# Side-chain replacements in a minibinder against a fungal GAF domain protein

The target is a GAF domain-containing protein from the saccharomyceta group of fungi, and the sequence used here may represent just one domain of it.

Target sequence: MSEGMHHAEYSSFSSQDREEVLQTLIDSYSALSTDQDNWICNLSNASSLLWHAYRSLNVNVNWTGFYVTNVEDKELILGPFQGKVACQLIAFGRGVCGAAAESQETQLVKDVNKFPGHIACDGETKSEIVVPIVNEQGKTLGVIDLDCLDYEGFGEVDKKYLEELSRLIVKTCKF

The binder is a helical minibinder of 72 residues.

Starting sequence: MSEEIRRKFEAYKELLRKFIDEMEKGKRKKSPLLIFIITMKMAMLIERYPKEFAKDKELRELFEEWLRIVEQ

The predicted pose of the binder on its target:
């Protein structure tokens, strides 16, 4: 194995199999969050893993990251992410992220222009998946949000693995 | 050894056992990313708790086996 502190050599995924890449992302998060419960640290690493995983699959993501609950049951605030600057505050029930936070159900949006009440934090986004992070007490701790510049960038496989990531985040992060 | 450090060491033992087992059974391809992450996490643990690591035979043996597998 190569010795070094040059993370660029180790930051990319080497497979084109979507399930293999997403499983590697899950395993990498689990390893990174071993003995680490700081949510800023863990979600910063997770946003980077998401960015590089999806780009390695040639999915044209323009944003990967998190919003975290700022006011319980009412408001999300921008968390760690990759991409361009984004909306800082999102009310529960507003937009795709707010809908996920309020409903506590994954929002898999094939075309954001057809989503009722869409809020365009990034006008170039065409598709989006938002997975709520819900603790065992039924409280929304935040959301995982991925945006894509192409329609139908995400599907049921992504939902499966991102929902697993959300469960790991609940187990590994103190908010 | 404090209870906090013992808990940390058990977390790393569980991490190593999982991926050693999966790689030996051929259930997982050797990901350079995952190998780097786990090896780096162990290196930092050892740097922080060298005396405690020296006393924990099981963790030492797991890490030695990890290194043997990833260098194949």
């Amino acid at each position: 194995m190569s010795e070094g502190m040059h993370h660029a050599e180790y930051s990319s995924f080497s497979s084109q199999d979507r399930e293999e890449v997403l499983q590697t992302l899950i395993d990498s998060y689990s390893a990174l969050s071993t003995d680490q419960d700081n949510w800023i640290c863990n979600l910063s690493n997770a946003s980077s893993l998401l960015w590089h995983a999806y780009r390695s699959l040639n999915v044209n993501v323009n944003w990967t990251g998190f919003y975290v609950t700022n006011v319980e049951d009412k408001e999300l605030i921008l968390g760690p992410f990759q991409g361009k600057v984004a909306c800082q505050l999102i009310a529960f029930g507003r937009g795709v992220c707010g809908a996920a936070a309020e409903s506590q159900e994954t929002q898999l949006v094939k075309d954001v222009n057809k989503f009722p009440g869409h809020i365009a934090c990034d006008g170039e986004t065409k598709s989006e998946i938002v997975v709520p992070i819900v603790n065992e007490q039924g409280k929304t701790l935040g959301v995982i949000d991925l945006d894509c510049l192409d329609y139908e960038g995400f599907g049921e496989v992504d939902k499966k693995y991102l929902e697993e990531l959300s469960r790991l985040i609940v187990k590994t992060c103190k908010f | 050894m404090s209870e906090e450090i013992r808990r940390k060491f058990e977390a790393y033992k569980e991490l190593l056992r999982k991926f050693i087992d999966e790689m030996e059974k051929g259930k997982r391809k050797k990901s350079p990313l995952l190998i780097f992450i786990i090896t780096m996490k162990m290196a930092m643990l050892i740097e922080r708790y060298p005396k405690e690591f020296a006393k924990d035979k099981e963790l030492r043996e797991l890490f030695e086996e990890w290194l043997r597998i990833v260098e194949q």

The site centres on a helical stretch of the target that presents Glu20, Gln23, Thr24, Asp27, Ser28, Ala31 and Leu32. Target Tyr10 and Phe13 provide an aromatic flank, and a loop after the helix carries Thr34 and Asp35. The binder meets this surface with its first two helices and the loop between them.

All structures and binding effects here are model predictions, and experiments might show something different. Each mutant is built on and compared with the template, meaning the best design so far.

## Tyr12Ile/Ile35Val

Tyr12Ile/Ile35Val is likely to be detrimental to binding, relative to the template. Binder Tyr12, on the first helix, lies against target Thr34 and Asp35, whereas isoleucine only grazes Thr34. Binder position 35 makes no steady contact with either side chain, so the lost reach of the aromatic ring is the more plausible cause.

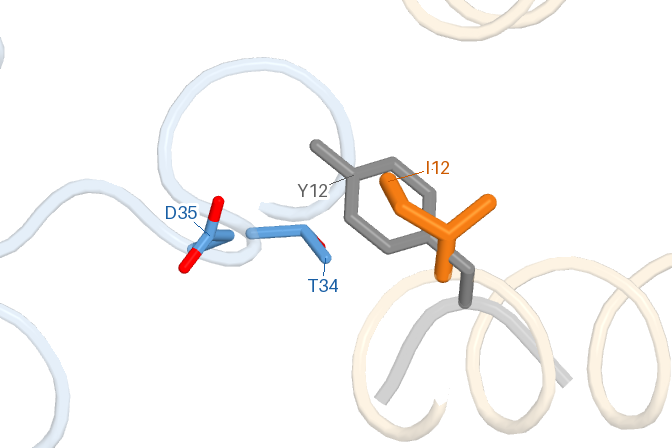
Tyr12Ile beside target Thr34 and Asp35, with the old side chain in gray, the new one in orange and target residues in blue. Throughout, dashed lines are the polar contacts of just the one model drawn; the description keeps to bonds found in a majority of the models.

## Leu15Pro/Leu33Lys

With Leu15Pro/Leu33Lys, the complex is predicted to be much less stable. Binder Leu15 covers target Ala31 and Thr34; proline hardly reaches Thr34 and probably strains the first helix. On the second helix, Leu33 rests on target Phe13, while lysine merely brushes target Ser28, Leu49 and His52. Binder Phe36 also leaves target Tyr10. Either replacement could account for the damage.

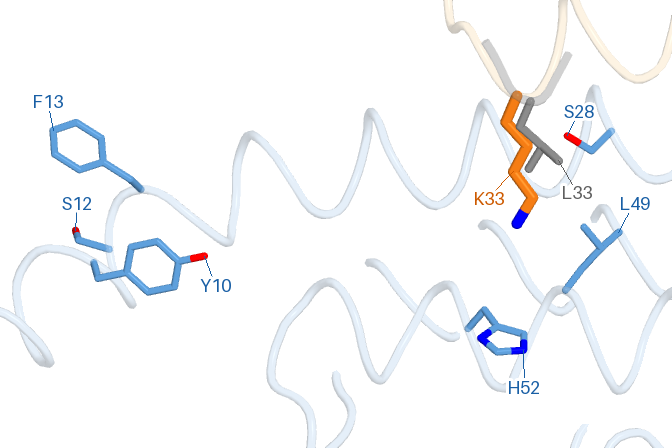
Leu33Lys with target Tyr10, Phe13, Ser28, Leu49 and His52.

## Tyr12Asn/Ile35Phe

Carrying Tyr12Asn/Ile35Phe, the modelled complex appears less stable than the template. Asparagine at binder position 12 is polar but short, and only skims target Thr34 and Asp35. The new phenylalanine finds no steady partner on the target. Position 12 seems to need enough length to reach the target loop.

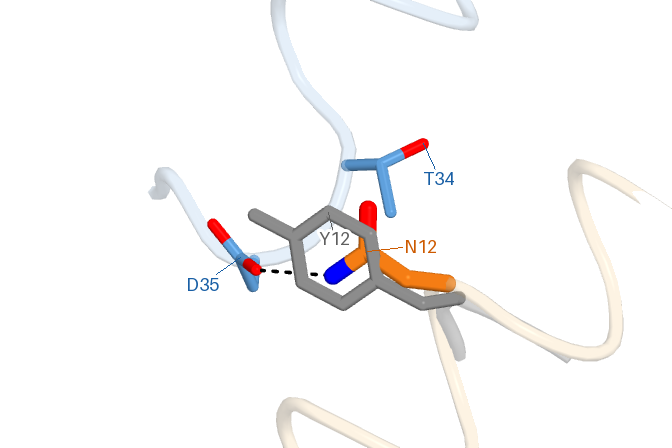
Tyr12Asn beside target Thr34 and Asp35.

## Tyr12Arg/Ile38Val

The predicted verdict on Tyr12Arg/Ile38Val is an equivalent binder. The arginine gives up target Thr34 but lies against Asp35 and forms a salt bridge with it, so length and positive charge may compensate for the missing ring. Binder position 38 is at the fringe of target Ala31 as either isoleucine or valine. The starting design remains the template.

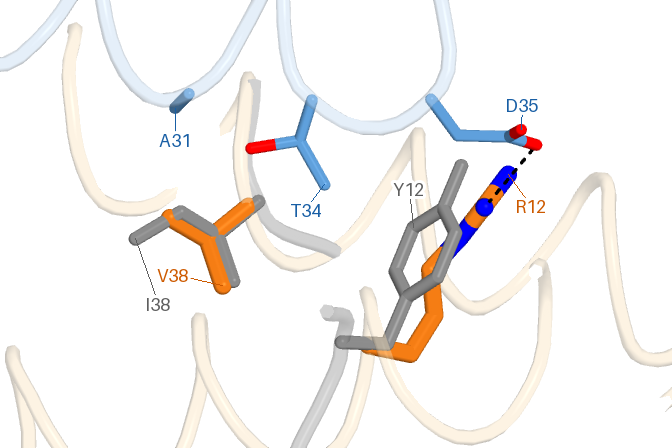
Tyr12Arg and Ile38Val with target Ala31, Thr34 and Asp35.

## Leu33Ile/Leu34Glu

Leu33Ile/Leu34Glu is expected to weaken binding. Isoleucine preserves the contact with target Phe13. Binder Leu34, however, sits against target Asp27, and the glutamate that replaces it rests on target Thr24 with its charge close to that aspartate. Repulsion between the carboxylates is a reasonable explanation.

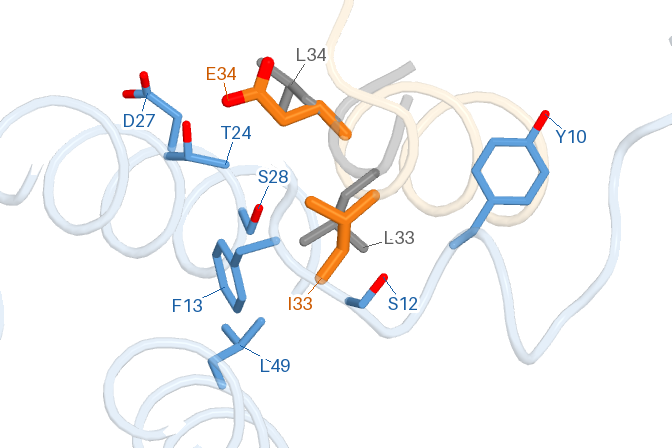
Leu33Ile and Leu34Glu with target Phe13, Thr24, Asp27 and their neighbours.

## Arg28Val/Leu34Gln

If the binder acquires Arg28Val/Leu34Gln, the computed complex becomes less stable. Valine in the binder loop cannot make the salt bridge from Arg28 to target Asp27, and glutamine only grazes target Thr24, Asp27 and Ser28. The binder shifts, with its Lys29 leaving target Glu20 and its Leu33 leaving Phe13. A new hydrogen bond from binder Tyr12 to target Asp35 evidently does not compensate.

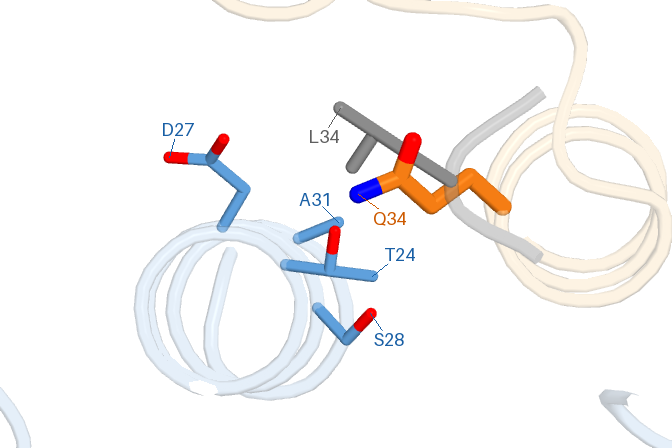
Leu34Gln with target Thr24, Asp27, Ser28 and Ala31.

## Lys8Met/Ile37Lys

With Lys8Met/Ile37Lys, the predicted complex appears far less stable than the template. No binding arrangement can be assigned with confidence, so we can reason only from the old contacts. Binder Lys8 forms a salt bridge with target Asp35, which methionine cannot do. Binder Ile37 nestles against target Ser28, Ala31 and Leu32, where burying a lysine would probably be costly.

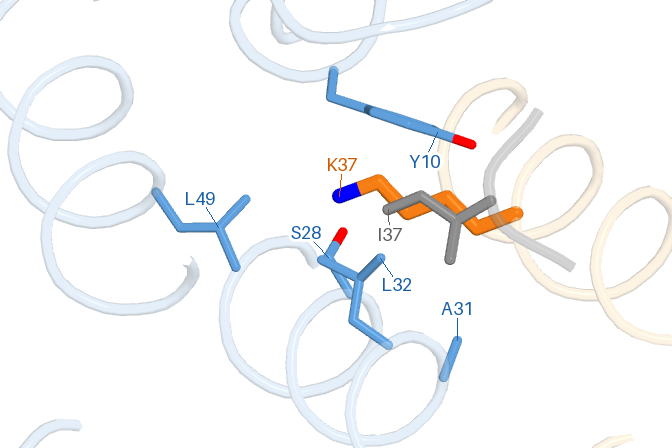
Ile37Lys with target Tyr10, Ser28, Ala31, Leu32 and Leu49.

## Lys8Arg/Lys29Pro

Lys8Arg/Lys29Pro is predicted to give an improved binder. Arginine keeps both the packing and the salt bridge with target Asp35. Proline loses the salt bridge to target Glu20 but still rests against that residue. Meanwhile binder Tyr12 gains a hydrogen bond to Asp35, and binder Arg28 settles onto target Gln23 and Asp27.

The broad guanidinium group may suit the aspartate, and proline may stiffen the binder loop, but their contributions cannot be separated. Both replacements are carried into the new template.

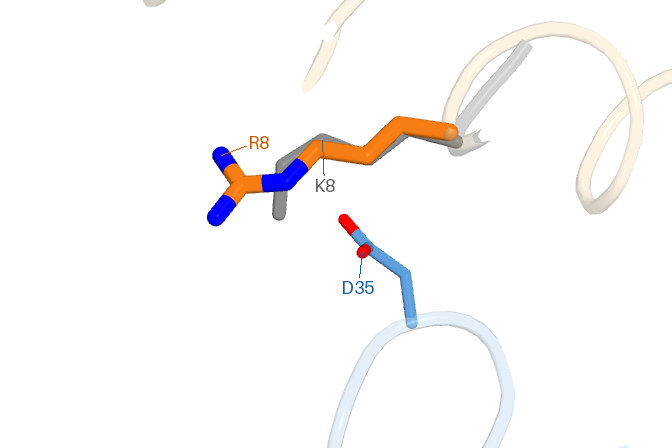
Lys8Arg beside target Asp35.

## Leu34Tyr/Phe36Glu

Leu34Tyr/Phe36Glu is likely to be unfavorable for binding. Tyrosine retains target Asp27 and adds Ala31, but binder Phe19 and Arg28 stop packing against Asp27, and binder Pro29 leaves target Glu20. The larger ring may crowd its neighbours, even though binder Lys18 gains a salt bridge to Asp27. Binder position 36 has no steady target contact in this template or the mutant.

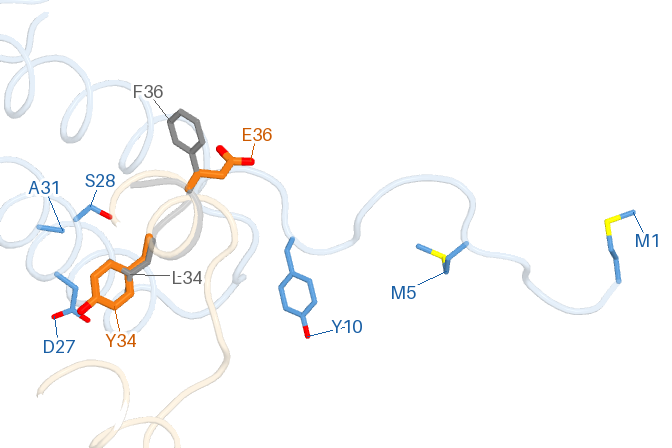
Leu34Tyr and Phe36Glu with target Tyr10, Asp27, Ser28 and Ala31.

## Leu34Ile/Ile37Ala

Given Leu34Ile/Ile37Ala, the complex is expected to be much less stable. Isoleucine at binder position 34 keeps target Asp27 and adds Thr24. Alanine at 37 keeps only target Leu32, abandoning Ser28 and Ala31. Binder Leu33 and Ile38 pick up those two residues, while binder Pro29 loses target Glu20. The likeliest problem is an underfilled centre, although the alanine is not tested alone.

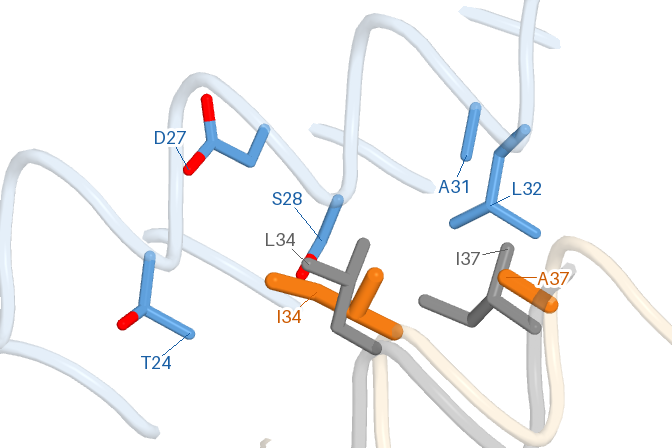
Ile37Ala and Leu34Ile with target Thr24, Asp27, Ser28, Ala31 and Leu32.

## Arg28Thr/Thr39Asn

Carrying Arg28Thr/Thr39Asn, the modelled complex appears about as stable as the template. Threonine forfeits the arginine's packing on target Gln23 and Asp27 along with its salt bridge, and binder Glu22 now lies near the like charge of Asp27. Binder position 39 has no steady contact before or after. The contacts do not explain this tolerance, but the salt bridge seems dispensable here. The template is unchanged.

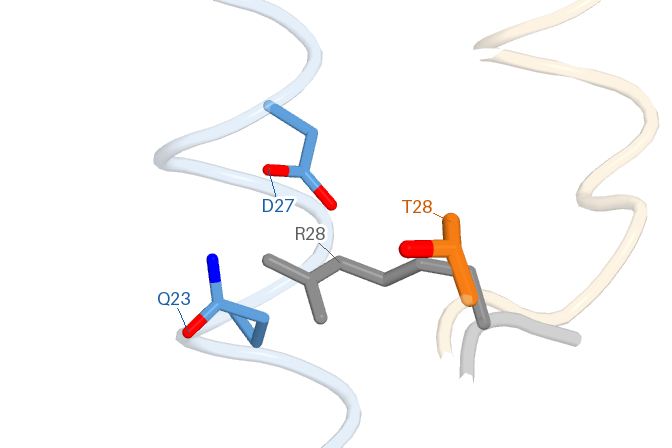
Arg28Thr beside target Gln23 and Asp27.

## Pro29Val/Lys41Glu

The computed verdict on Pro29Val/Lys41Glu is a severely impaired binder. Valine still contacts target Glu20. Binder Lys41, on the second helix, packs against target Leu32 and Thr34 and hydrogen-bonds to their backbone, whereas glutamate scarcely reaches them. Binder Tyr12 also loses its hydrogen bond to target Asp35. An ammonium group can donate to backbone carbonyls and a carboxylate cannot, which makes Lys41Glu the stronger suspect.

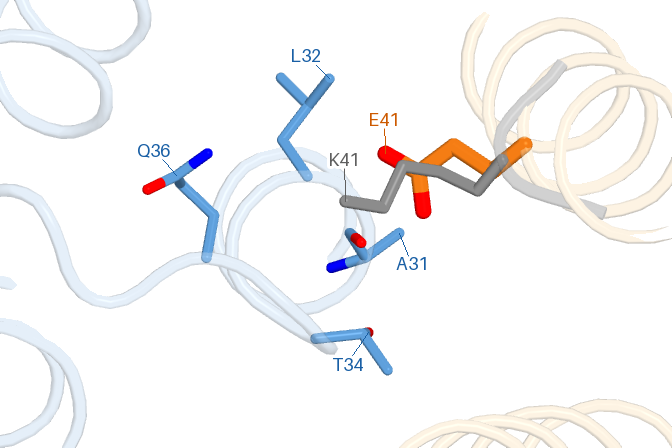
Lys41Glu with target Ala31, Leu32, Thr34 and Gln36.

## Leu33Lys/Thr39Phe

Leu33Lys/Thr39Phe is predicted to be detrimental to binding. In this template binder Leu33 lies on target Ser11 and Phe13; lysine leaves both and just brushes target Leu49. Binder position 39 still makes no steady contact. The binder shifts, its Arg28 stops packing on target Asp27, and both its Lys18 and Glu22 approach that aspartate. Again, a charged side chain seems a poor partner for the aromatic flank.

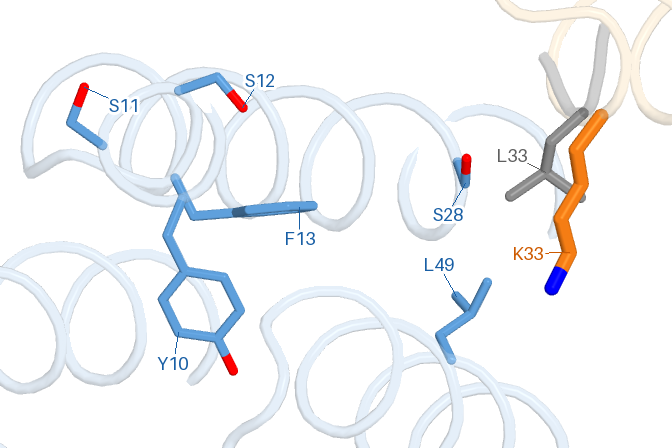
Leu33Lys with target Ser11, Phe13, Leu49 and their neighbours.

## Arg8Lys/Leu33Thr

Once the binder has Arg8Lys/Leu33Thr, the predicted complex is less stable. The restored lysine maintains the salt bridge with target Asp35, although binder Tyr12 loses its hydrogen bond there. Threonine, smaller and more polar than leucine, lets go of target Ser11 and Phe13 and only skims Ser28. Both changes may contribute.

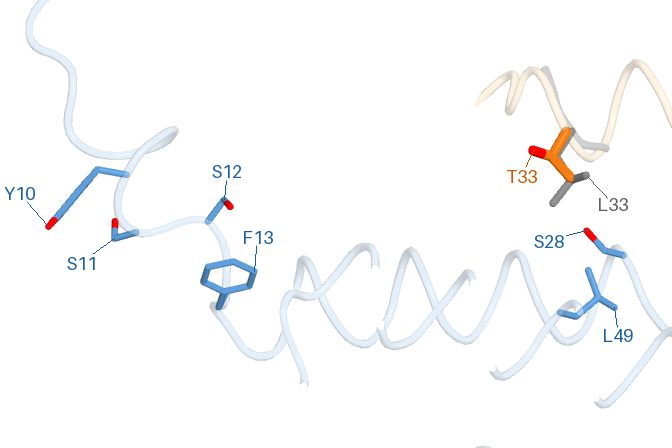
Leu33Thr with target Ser11, Phe13, Ser28 and their neighbours.

## Glu22Ala/Leu45Ile

Carrying Glu22Ala/Leu45Ile, the computed complex appears more stable than the template. Neither original side chain has a steady target contact; the alanine has none either, and the isoleucine only grazes target Asp35. Direct contacts therefore explain little. Binder Glu22 comes near target Asp27 in some earlier mutants, so removing its charge may ease repulsion, and alanine also suits a helix. Both replacements join the template.

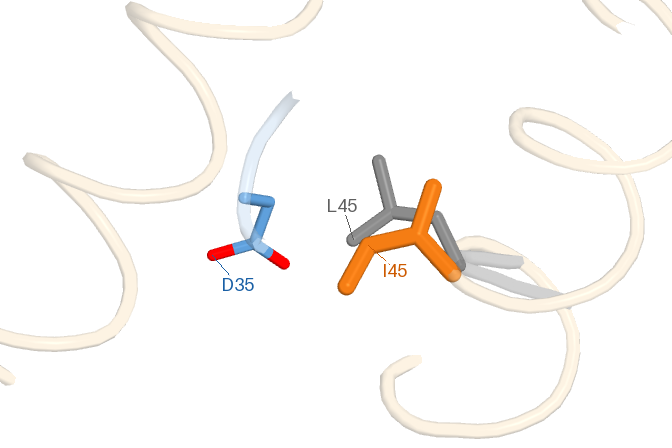
Leu45Ile beside target Asp35.

## Leu59Phe/Ile69Leu

Leu59Phe/Ile69Leu is predicted to yield a greatly impaired binder. Both positions are on the binder's fourth helix, without steady target contacts before or after. Yet binder Arg28 loses target Gln23, Pro29 loses Glu20 and Leu33 loses Phe13, while binder Lys41 gains target Ala31. Altered packing within the binder may be displacing its binding face.

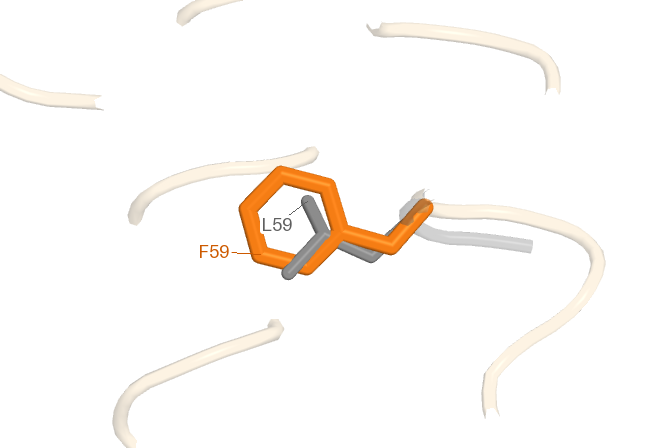
Leu59Phe, with no target residue close enough to be drawn.

## Ala43Glu/Leu59Phe

Ala43Glu/Leu59Phe is likely to be roughly neutral for binding. Neither position engages the target steadily, though binder Leu33 adds a contact with target Tyr10, and binder Lys41 with target Ala31. Phenylalanine at 59 is thus tolerated in this pairing, which suggests that the preceding loss involves Ile69Leu, alone or in combination. The template stays as it is.

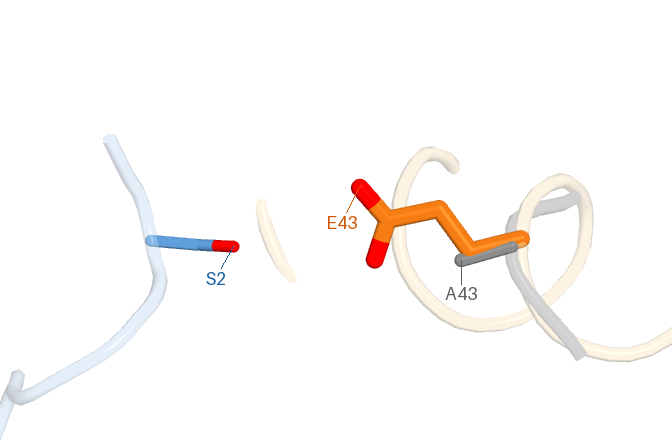
Ala43Glu with target Ser2.

## Arg28Ser/Ile69Leu

With Arg28Ser/Ile69Leu, the complex is expected to be less stable. Serine hydrogen-bonds to target Asp27, in place of the arginine's salt bridge and its packing on Gln23 and Asp27. Binder position 69 remains out of contact. Since threonine is tolerated at binder position 28 and both mutants containing Ile69Leu fare badly, the serine need not be the cause.

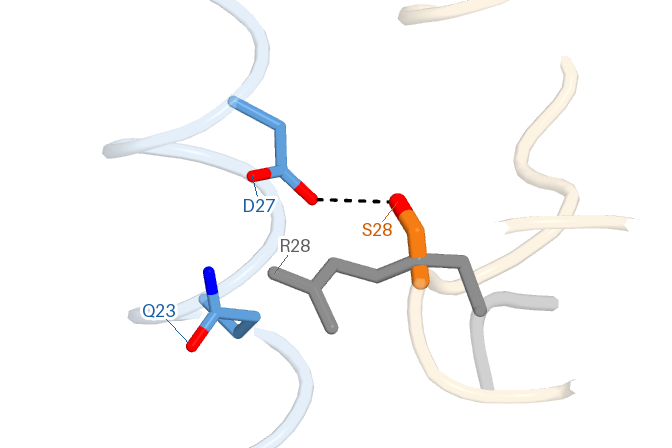
Arg28Ser beside target Gln23 and Asp27.

## The resulting design

The best design is the template carrying Lys8Arg/Glu22Ala/Lys29Pro/Leu45Ile. It is predicted to bind far better than the starting design, and its interface is modelled with confidence.

Final sequence: MSEEIRRRFEAYKELLRKFIDAMEKGKRPKSPLLIFIITMKMAMIIERYPKEFAKDKELRELFEEWLRIVEQ

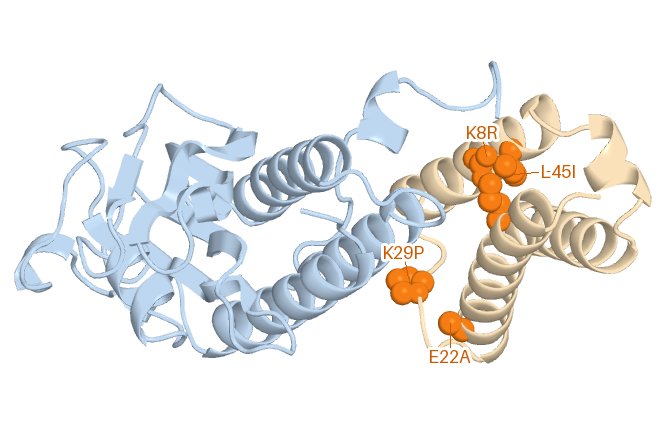
The whole final complex, with the target in pale blue, the binder in pale orange and the side chains that differ from the start as orange spheres.

## What this target wants from a binder

Because the replacements come in pairs, the preferences at individual positions are inferences. At the centre, the predictions favor well-fitted aliphatic side chains: binder Ile37 against target Ser28, Ala31 and Leu32, binder Leu15 over target Ala31 and Thr34, and binder Leu34 alongside Phe19 at target Asp27. On the aromatic flank they favor a hydrophobic residue at binder position 33 for target Phe13, with binder Phe36 reaching target Tyr10 in the final model.

At the target's Thr34–Asp35 loop, they favor long side chains that donate hydrogen bonds. These are a cation at binder position 8, with arginine in the best design, tyrosine or arginine at 12, and lysine at 41 for the target backbone. Near the acidic Glu20 and Asp27 of the target, the best design has binder Ala22, Arg28 and Pro29, although threonine can serve at 28.

The predictions argue against acidic side chains at binder positions 34 and 41, lysine at 33 or 37, shrinking 12, 33 or 37, and proline at 15. They also favor leaving binder Ile69 in place, even though it makes no steady contact with the target.